The binder covers a surface of Peptidase E from Flavobacteriaceae that is built mostly of β-strands, with loops along its margins. It is a helical minibinder of 79 residues.

Target sequence: MKIKGLKKGLLLLLLPLLAFSTAHKFYLSVTNVQYSEKDEAVQITSRVFIDDFEDVLEERYGVYPNLATPLESETADTYIEKYLRSKLLIRIDGKQVDYKFLGKKYDNDVMVCYLEVPKIKLSKIKSIELQNEVLTDMFEEQQNVLHFKINGKKKSFVLMKDSNKGMLKL

Starting binder: MTEYEQVRDQVLRILMLFGGSQDYASRYAGAPIPPYYKLNIDEIEEVIKEVQDEIPDHILKPLIELFEKLKRLEEEAKQ

Backbone model:
Amino acid sequence: MKIKGLKKGLLLLLLPLLAFSTAHKFYLSVTNVQYSEKDEAVQITSRVFIDDFEDVLEERYGVYPNLATPLESETADTYIEKYLRSKLLIRIDGKQVDYKFLGKKYDNDVMVCYLEVPKIKLSKIKSIELQNEVLTDMFEEQQNVLHFKINGKKKSFVLMKDSNKGMLKL
Amino acid sequence: MTEYEQVRDQVLRILMLFGGSQDYASRYAGAPIPPYYKLNIDEIEEVIKEVQDEIPDHILKPLIELFEKLKRLEEEAKQ
Repeated sequence: MKIKGLKKGLLLLLLPLLAFSTAHKFYLSVTNVQYSEKDEAVQITSRVFIDDFEDVLEERYGVYPNLATPLESETADTYIEKYLRSKLLIRIDGKQVDYKFLGKKYDNDVMVCYLEVPKIKLSKIKSIELQNEVLTDMFEEQQNVLHFKINGKKKSFVLMKDSNKGMLKL
Repeated sequence: MTEYEQVRDQVLRILMLFGGSQDYASRYAGAPIPPYYKLNIDEIEEVIKEVQDEIPDHILKPLIELFEKLKRLEEEAKQ
């Protein structure tokens, strides 16, 4: 007779545990932009929280990718790319360019996305601009930090919903 | 999770975003990254020192306050 009461009590004990799994106090991402003379490419890493990225994929596309788990969806990369291409834009000399999604890597709670604009001769270009709106459609407080470290120049921005572009003049 | 562990995880989640200046070169290296729940106060402080110049001030100041809170929680647990 007590078995049903025990199962209900066990369920109530699980609720606080679930609440602890996604305690975010900061809405942040960090994107680093560098140039490789060897590869003749603009190289970009974008570091975002895994759980925030799952939330936006669910909200925008109705998919449940199970990122960073053994059950990760076979279509996860397709939707990650689709979202990135809609929210992260790269301009060379004021003109939008395509970029490659080389892949991703998981590092604790962070997803690292690797992007590349190939076939760029640094001496031939005058500016690189990133427009980063990642997660600003989900979180009003989202801050997308941007670091350029190219040819001895360092320049940094804190991009937000209302100010989403940063440019390095070369 | 203890309050110490919650604060530690908050500090480390932020720090893991900023430690990536060598990231692109190592994308194929595959080196394991230790679980952050195993880092102690001194190790966390070394990470902060390593990356603090890449953290905007308005993010760094609350991060340092969280780290100071973490140190206080550790000292209280020793008593």

None of these binders has been made or assayed, so every structure and every effect on binding is a computed prediction. Each step makes substitutions in the baseline, the best design so far, and they carry forward only if they improve on it. Substitutions always refer to the binder, and target residues are marked as such.

## Step 1: Positions 23 and 27

What do D23S and R27I do to the starting design?

Prediction: Computed binding stays about the same, and neither is kept. D23, in a loop, lies against target T45 and forms a salt bridge with target R47, whereas serine holds no lasting contact. In helix 2, isoleucine preserves the contact R27 makes with target Y114 and adds a backbone hydrogen bond to target K105. Either the salt bridge matters little or the new contacts offset its loss.

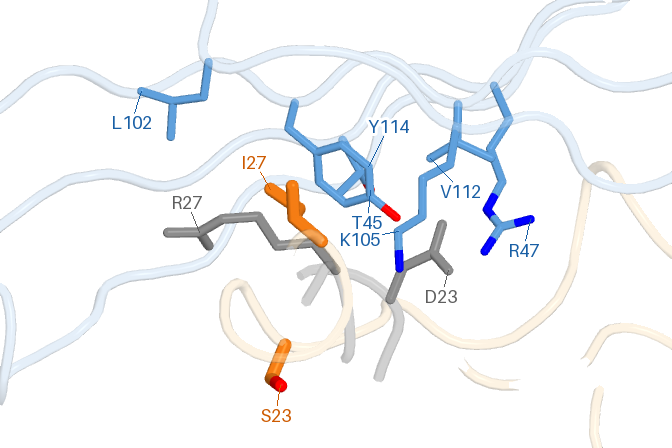
R27I and D23S near target T45, R47, K105 and Y114, with old side chains in gray, new ones in orange and target residues in blue. Dashes in these pictures mark polar contacts in a single prediction; the discussion ignores those that don't recur across predictions.

## Step 2: The same pair of positions

How do D23N and R27S compare?

Prediction: The pair is level with the baseline in silico and is set aside. Asparagine gives up the contacts with target T45 and R47. S27 only grazes target K105, while binder Y28 takes up contact with target Y114. Again, the charges at 23 and 27 appear dispensable.

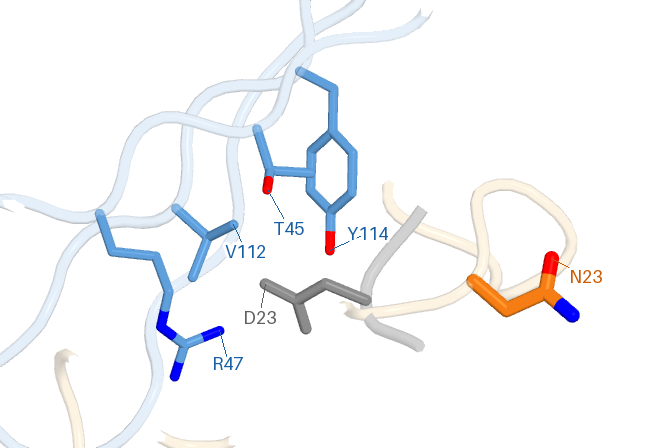
D23N beside target T45, R47, V112 and Y114.

## Step 3: Helices 1 and 4

What follows from R13I with I59M?

Prediction: A large predicted loss rules the pair out. R13 normally rests on target F49, hydrogen-bonds to target H24 and forms salt bridges with target D51 and D109, while I59 touches target L28. The variant cannot be placed reliably on the target. Removing a positive charge from an acidic patch is a plausible cause, but methionine may contribute.

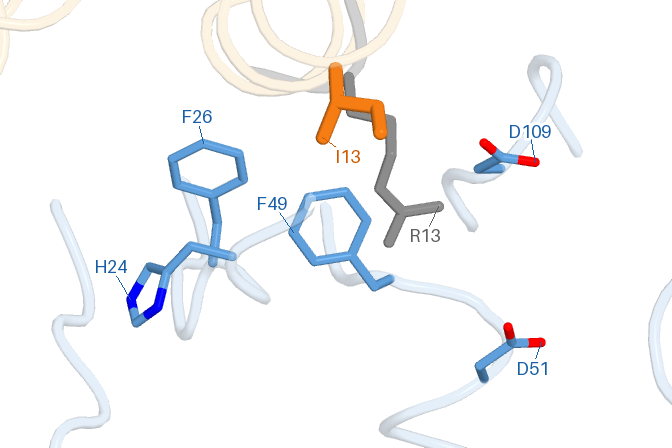
R13I among target H24, F26, F49, D51 and D109.

## Step 4: Helices 3 and 4

What happens with E54G and I59V?

Prediction: Computed binding goes down sharply, so the baseline stands. Glycine retains the backbone hydrogen bond from position 54 to target H147, and valine still reaches target L28. Other contacts rearrange, including loss of the salt bridge from D23 to target R47, but none clearly explains the drop. Glycine may loosen helix 3.

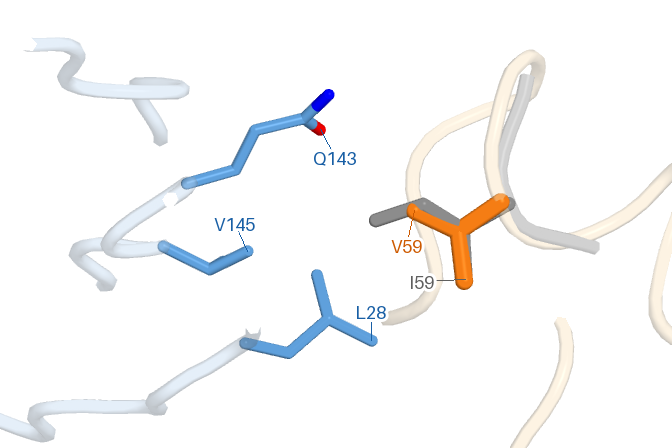
I59V next to target L28, Q143 and V145.

## Step 5: Positions 6 and 37

How does the binder respond to Q6E and Y37R?

Prediction: It outperforms the baseline in silico, and both substitutions carry forward. Neither original residue has a stable target contact. E6, in helix 1, just brushes target A23, while R37, in a loop, forms a salt bridge with target D109. Binder M16 also settles against target N108 and D109. The gain comes despite binder D9 lying near that same acidic D109 and D23 losing its salt bridge. Arginine is the likelier contributor, though it is not tested alone.

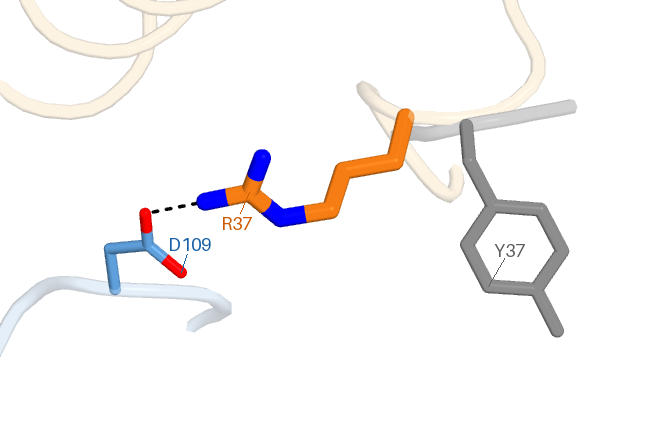
Y37R beside target D109.

## Step 6: Position 62

What is the effect of P62Q alone?

Prediction: Computed binding goes up, and Q62 joins the baseline. Proline and glutamine both lie against target F26, so no new partner accounts for the gain. Glutamine has the backbone NH that proline lacks and suits helices well, so it may steady helix 4 against the aromatic ring.

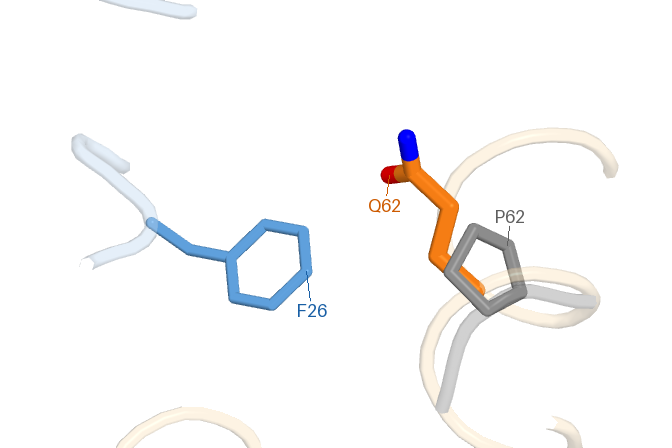
P62Q against target F26.

## Step 7: Position 22

Does shortening a loop side chain with Q22N matter?

Prediction: There is no appreciable predicted change, and Q22 stays. Glutamine skims target N32 and T45, whereas asparagine hydrogen-bonds to both. Meanwhile, binder S26 loses its hydrogen bond to target Y114. New polar contacts need not bring a net benefit, since they often replace bonds to water.

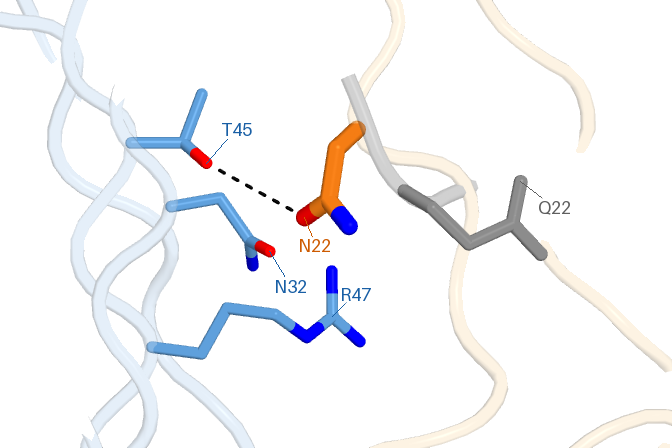
Q22N near target N32, T45 and R47.

## Step 8: Positions 27 and 34

What comes of combining R27S with P34I?

Prediction: The result is a predicted gain, and both enter the baseline. R27 lies across target L102 and Y114, with a backbone hydrogen bond to target K105. Serine instead concentrates on target Y114, touching it and hydrogen-bonding to it. In the loop, I34 keeps proline's backbone bond to target N108. Binder Y28 also meets target Y114, and binder D23 and Y24 bond to target Q34.

The smaller residue may let helix 2 seat better. However, R27S brought no gain alongside D23N, so neither substitution can take sole credit.

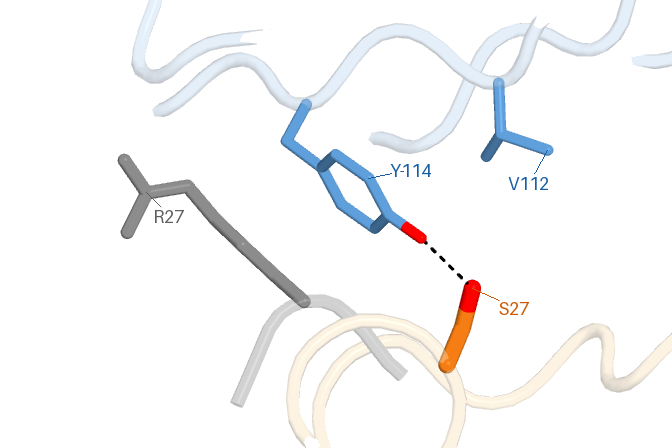
R27S near target V112 and Y114, with the old binder superimposed on the new pose.

## Step 9: Position 54

What does E54S do in helix 3?

Prediction: Computed binding holds roughly steady, and E54 remains. In this baseline, glutamate makes a salt bridge with target K149 as well as the backbone hydrogen bond to target H147. Serine keeps only the backbone bond, suggesting that the salt bridge adds little.

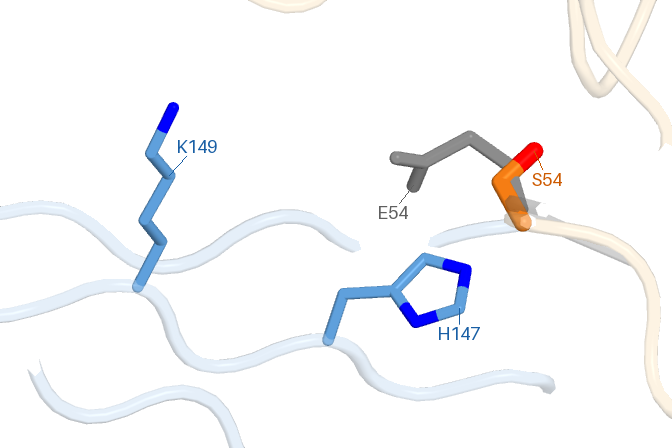
E54S beside target H147 and K149.

## Step 10: Positions 18 and 56

How do F18Y and P56L fare?

Prediction: They underperform heavily in silico and are discarded. F18, in helix 1, touches target V30 and V145, while P56, in a loop, touches target V145 and V158. Tyrosine retains only V30, and leucine has no persistent partner, so both let go of V145. A hydroxyl may be unwelcome among these valines, or the loop may need proline's rigidity.

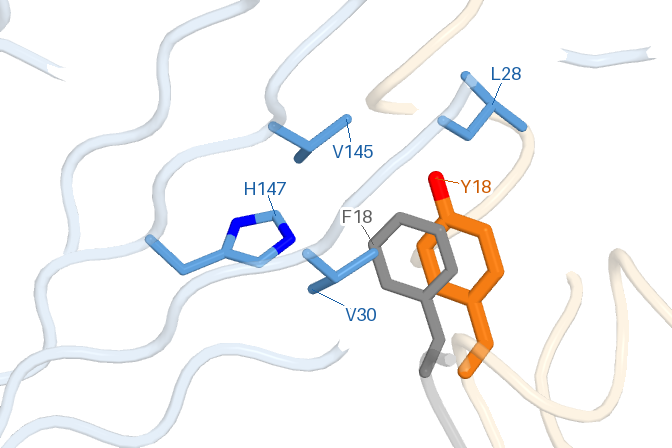
F18Y among target L28, V30, V145 and H147.

## Step 11: Positions 24 and 34

What if the binder takes Y24T and I34S?

Prediction: Computed binding falls steeply, leaving the baseline in place. Y24, in helix 2, spreads over target Q43, I44, T45 and Y114 and makes a backbone hydrogen bond to target Q34. Threonine makes only glancing contacts there. S34 keeps the backbone bond to target N108 and adds another to target D107. The missing aromatic surface is the more evident explanation, although losing isoleucine could also matter.

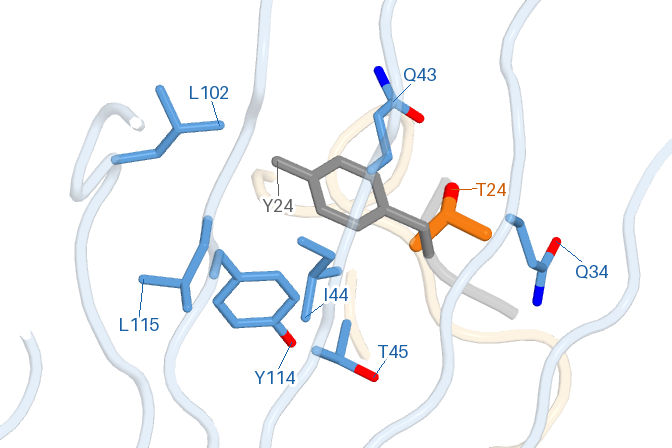
Y24T near target Q34, Q43, I44, T45 and Y114.

## Step 12: Position 59

What does the polar substitution I59T change?

Prediction: It performs about like the baseline in silico and is not adopted. Isoleucine rests against target L28, while threonine only lightly meets target L28 and Q143. Neighboring binder H58 also releases target Q143 and V158. This part of helix 4 seems forgiving, which casts some suspicion on the partner substitutions in steps 3 and 4.

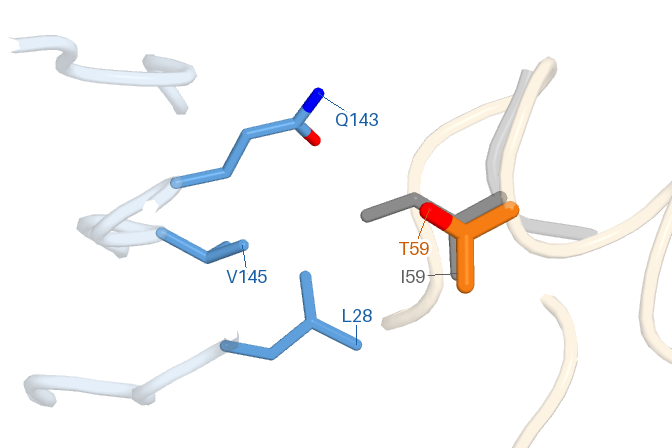
I59T beside target L28, Q143 and V145.

## Step 13: Position 54 again

How does E54W compare with the baseline?

Prediction: It brings a large predicted loss and is dropped. The backbone bond to target H147 survives, and the salt bridge to target K149 disappears. Serine did the same without penalty, so the lost charge is an unlikely explanation. The bulky indole may fit poorly here, though the contacts do not show how.

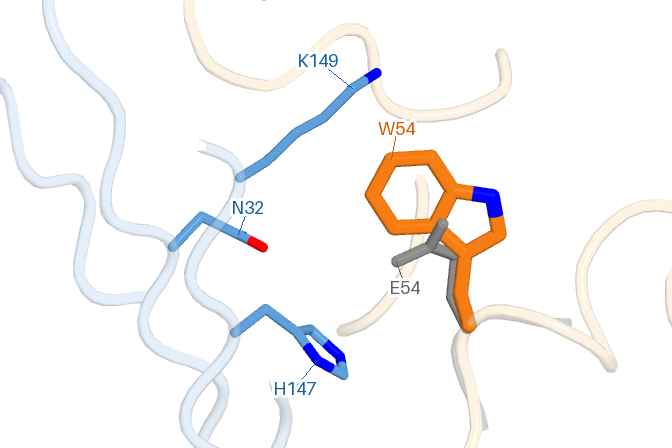
E54W near target N32, H147 and K149.

## Step 14: Positions 6 and 69

What do E6I and K69W contribute?

Prediction: Computed binding is essentially unchanged, and neither carries forward. These positions, in helices 1 and 4, have no sustained target contact before or after. The added hydrophobic surface apparently finds nothing to bury itself against.

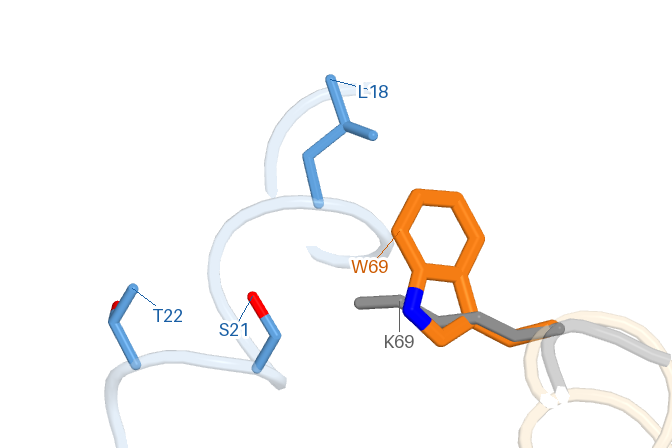
K69W with target L18, S21 and T22.

## Step 15: Position 14

Does I14L make a difference in helix 1?

Prediction: The two designs roughly tie in silico, so I14 is retained. Both side chains sit against target F26, which seems to accept either branching pattern in a nonpolar neighbor of this size.

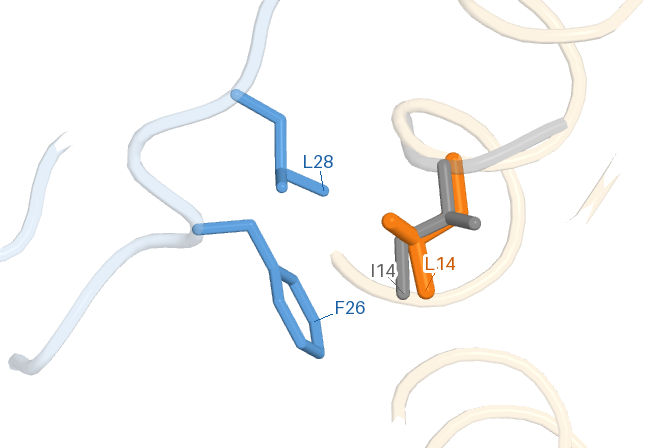
I14L next to target F26 and L28.

## Step 16: Positions 24 and 66

What results from Y24K and L66P?

Prediction: Computed binding goes down, and the pair is rejected. The binder shifts on the target. Lysine holds none of tyrosine's contacts around target Q43, T45 and Y114, and proline loses the contact L66 makes with target F26. Lysine cannot offer a flat ring and proline may distort helix 4, so either could be responsible.

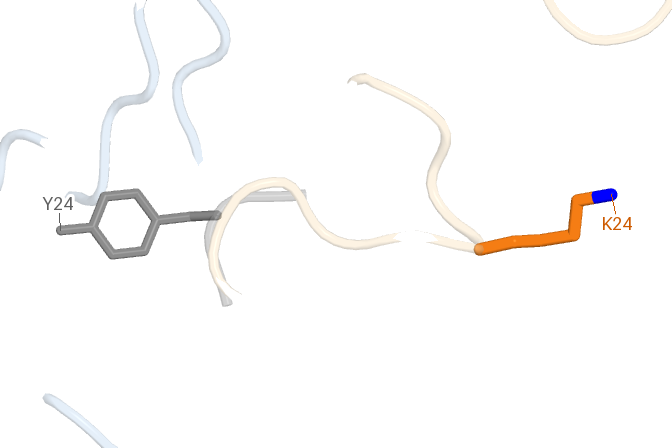
Y24K, with the old binder superimposed on the new pose and no target residue near enough to draw.

## Step 17: Positions 37 and 62

What is the outcome of R37P with Q62D?

Prediction: The design underperforms by a wide margin in silico, and the baseline stays. Proline removes the salt bridge to target D109 and only grazes target N108. D62 still touches target F26, but aspartate is a weaker helix former than glutamine and puts a negative charge beside a nonpolar ring. Both changes could contribute.

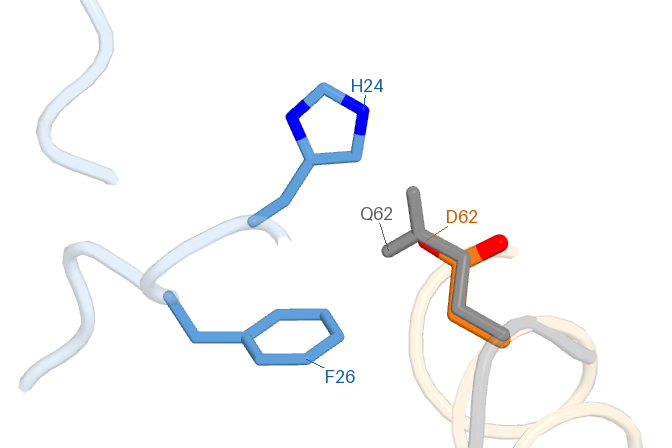
Q62D near target H24 and F26.

## The final design

The best design is the baseline from step 8, carrying Q6E, R27S, P34I, Y37R and P62Q. It far outperforms the starting binder in silico, and its interface is predicted with confidence.

Final binder: MTEYEEVRDQVLRILMLFGGSQDYASSYAGAPIIPYRKLNIDEIEEVIKEVQDEIPDHILKQLIELFEKLKRLEEEAKQ

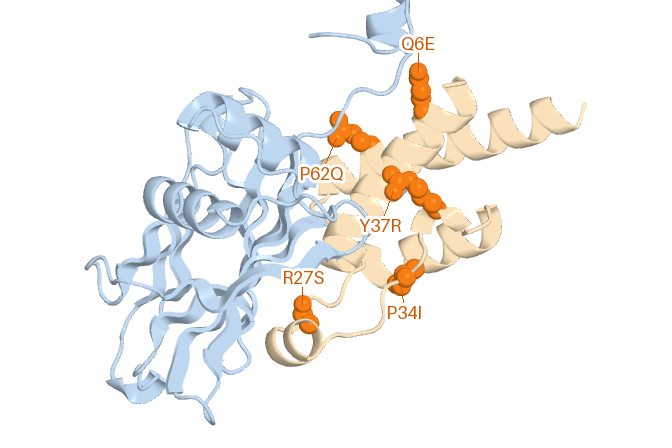
The whole final complex, with the target in pale blue, the binder in pale orange and side chains that differ from the start as orange spheres.

## What this target wants

The predictions favor positive charge facing the target's acidic patch, with binder R13 meeting D51 and D109 and binder R37 also meeting D109. They favor nonpolar contact along the strands, with binder F18 and P56 against the target's valines, and an aromatic ring at binder position 24. Much of this evidence comes from paired substitutions, so individual contributions remain uncertain. Binder L17, never varied, also sits centrally against target L28, R47, F49 and V110.

Against target F26, the predictions favor glutamine over proline at 62, accept isoleucine or leucine at 14, and are consistent with keeping leucine at 66. Serine at 27 with isoleucine at 34 is favored as a pair. Position 54 accepts glutamate or serine, position 59 accepts isoleucine or threonine, and the salt bridges from 23 and 54 appear optional.

The predictions argue against tryptophan at 54, and suggest caution with glycine there, proline in helix 4 and aspartate at 62. Above all, they disfavor designs that give up the arginines at the acidic patch, the ring at 24 or the contacts with target V145.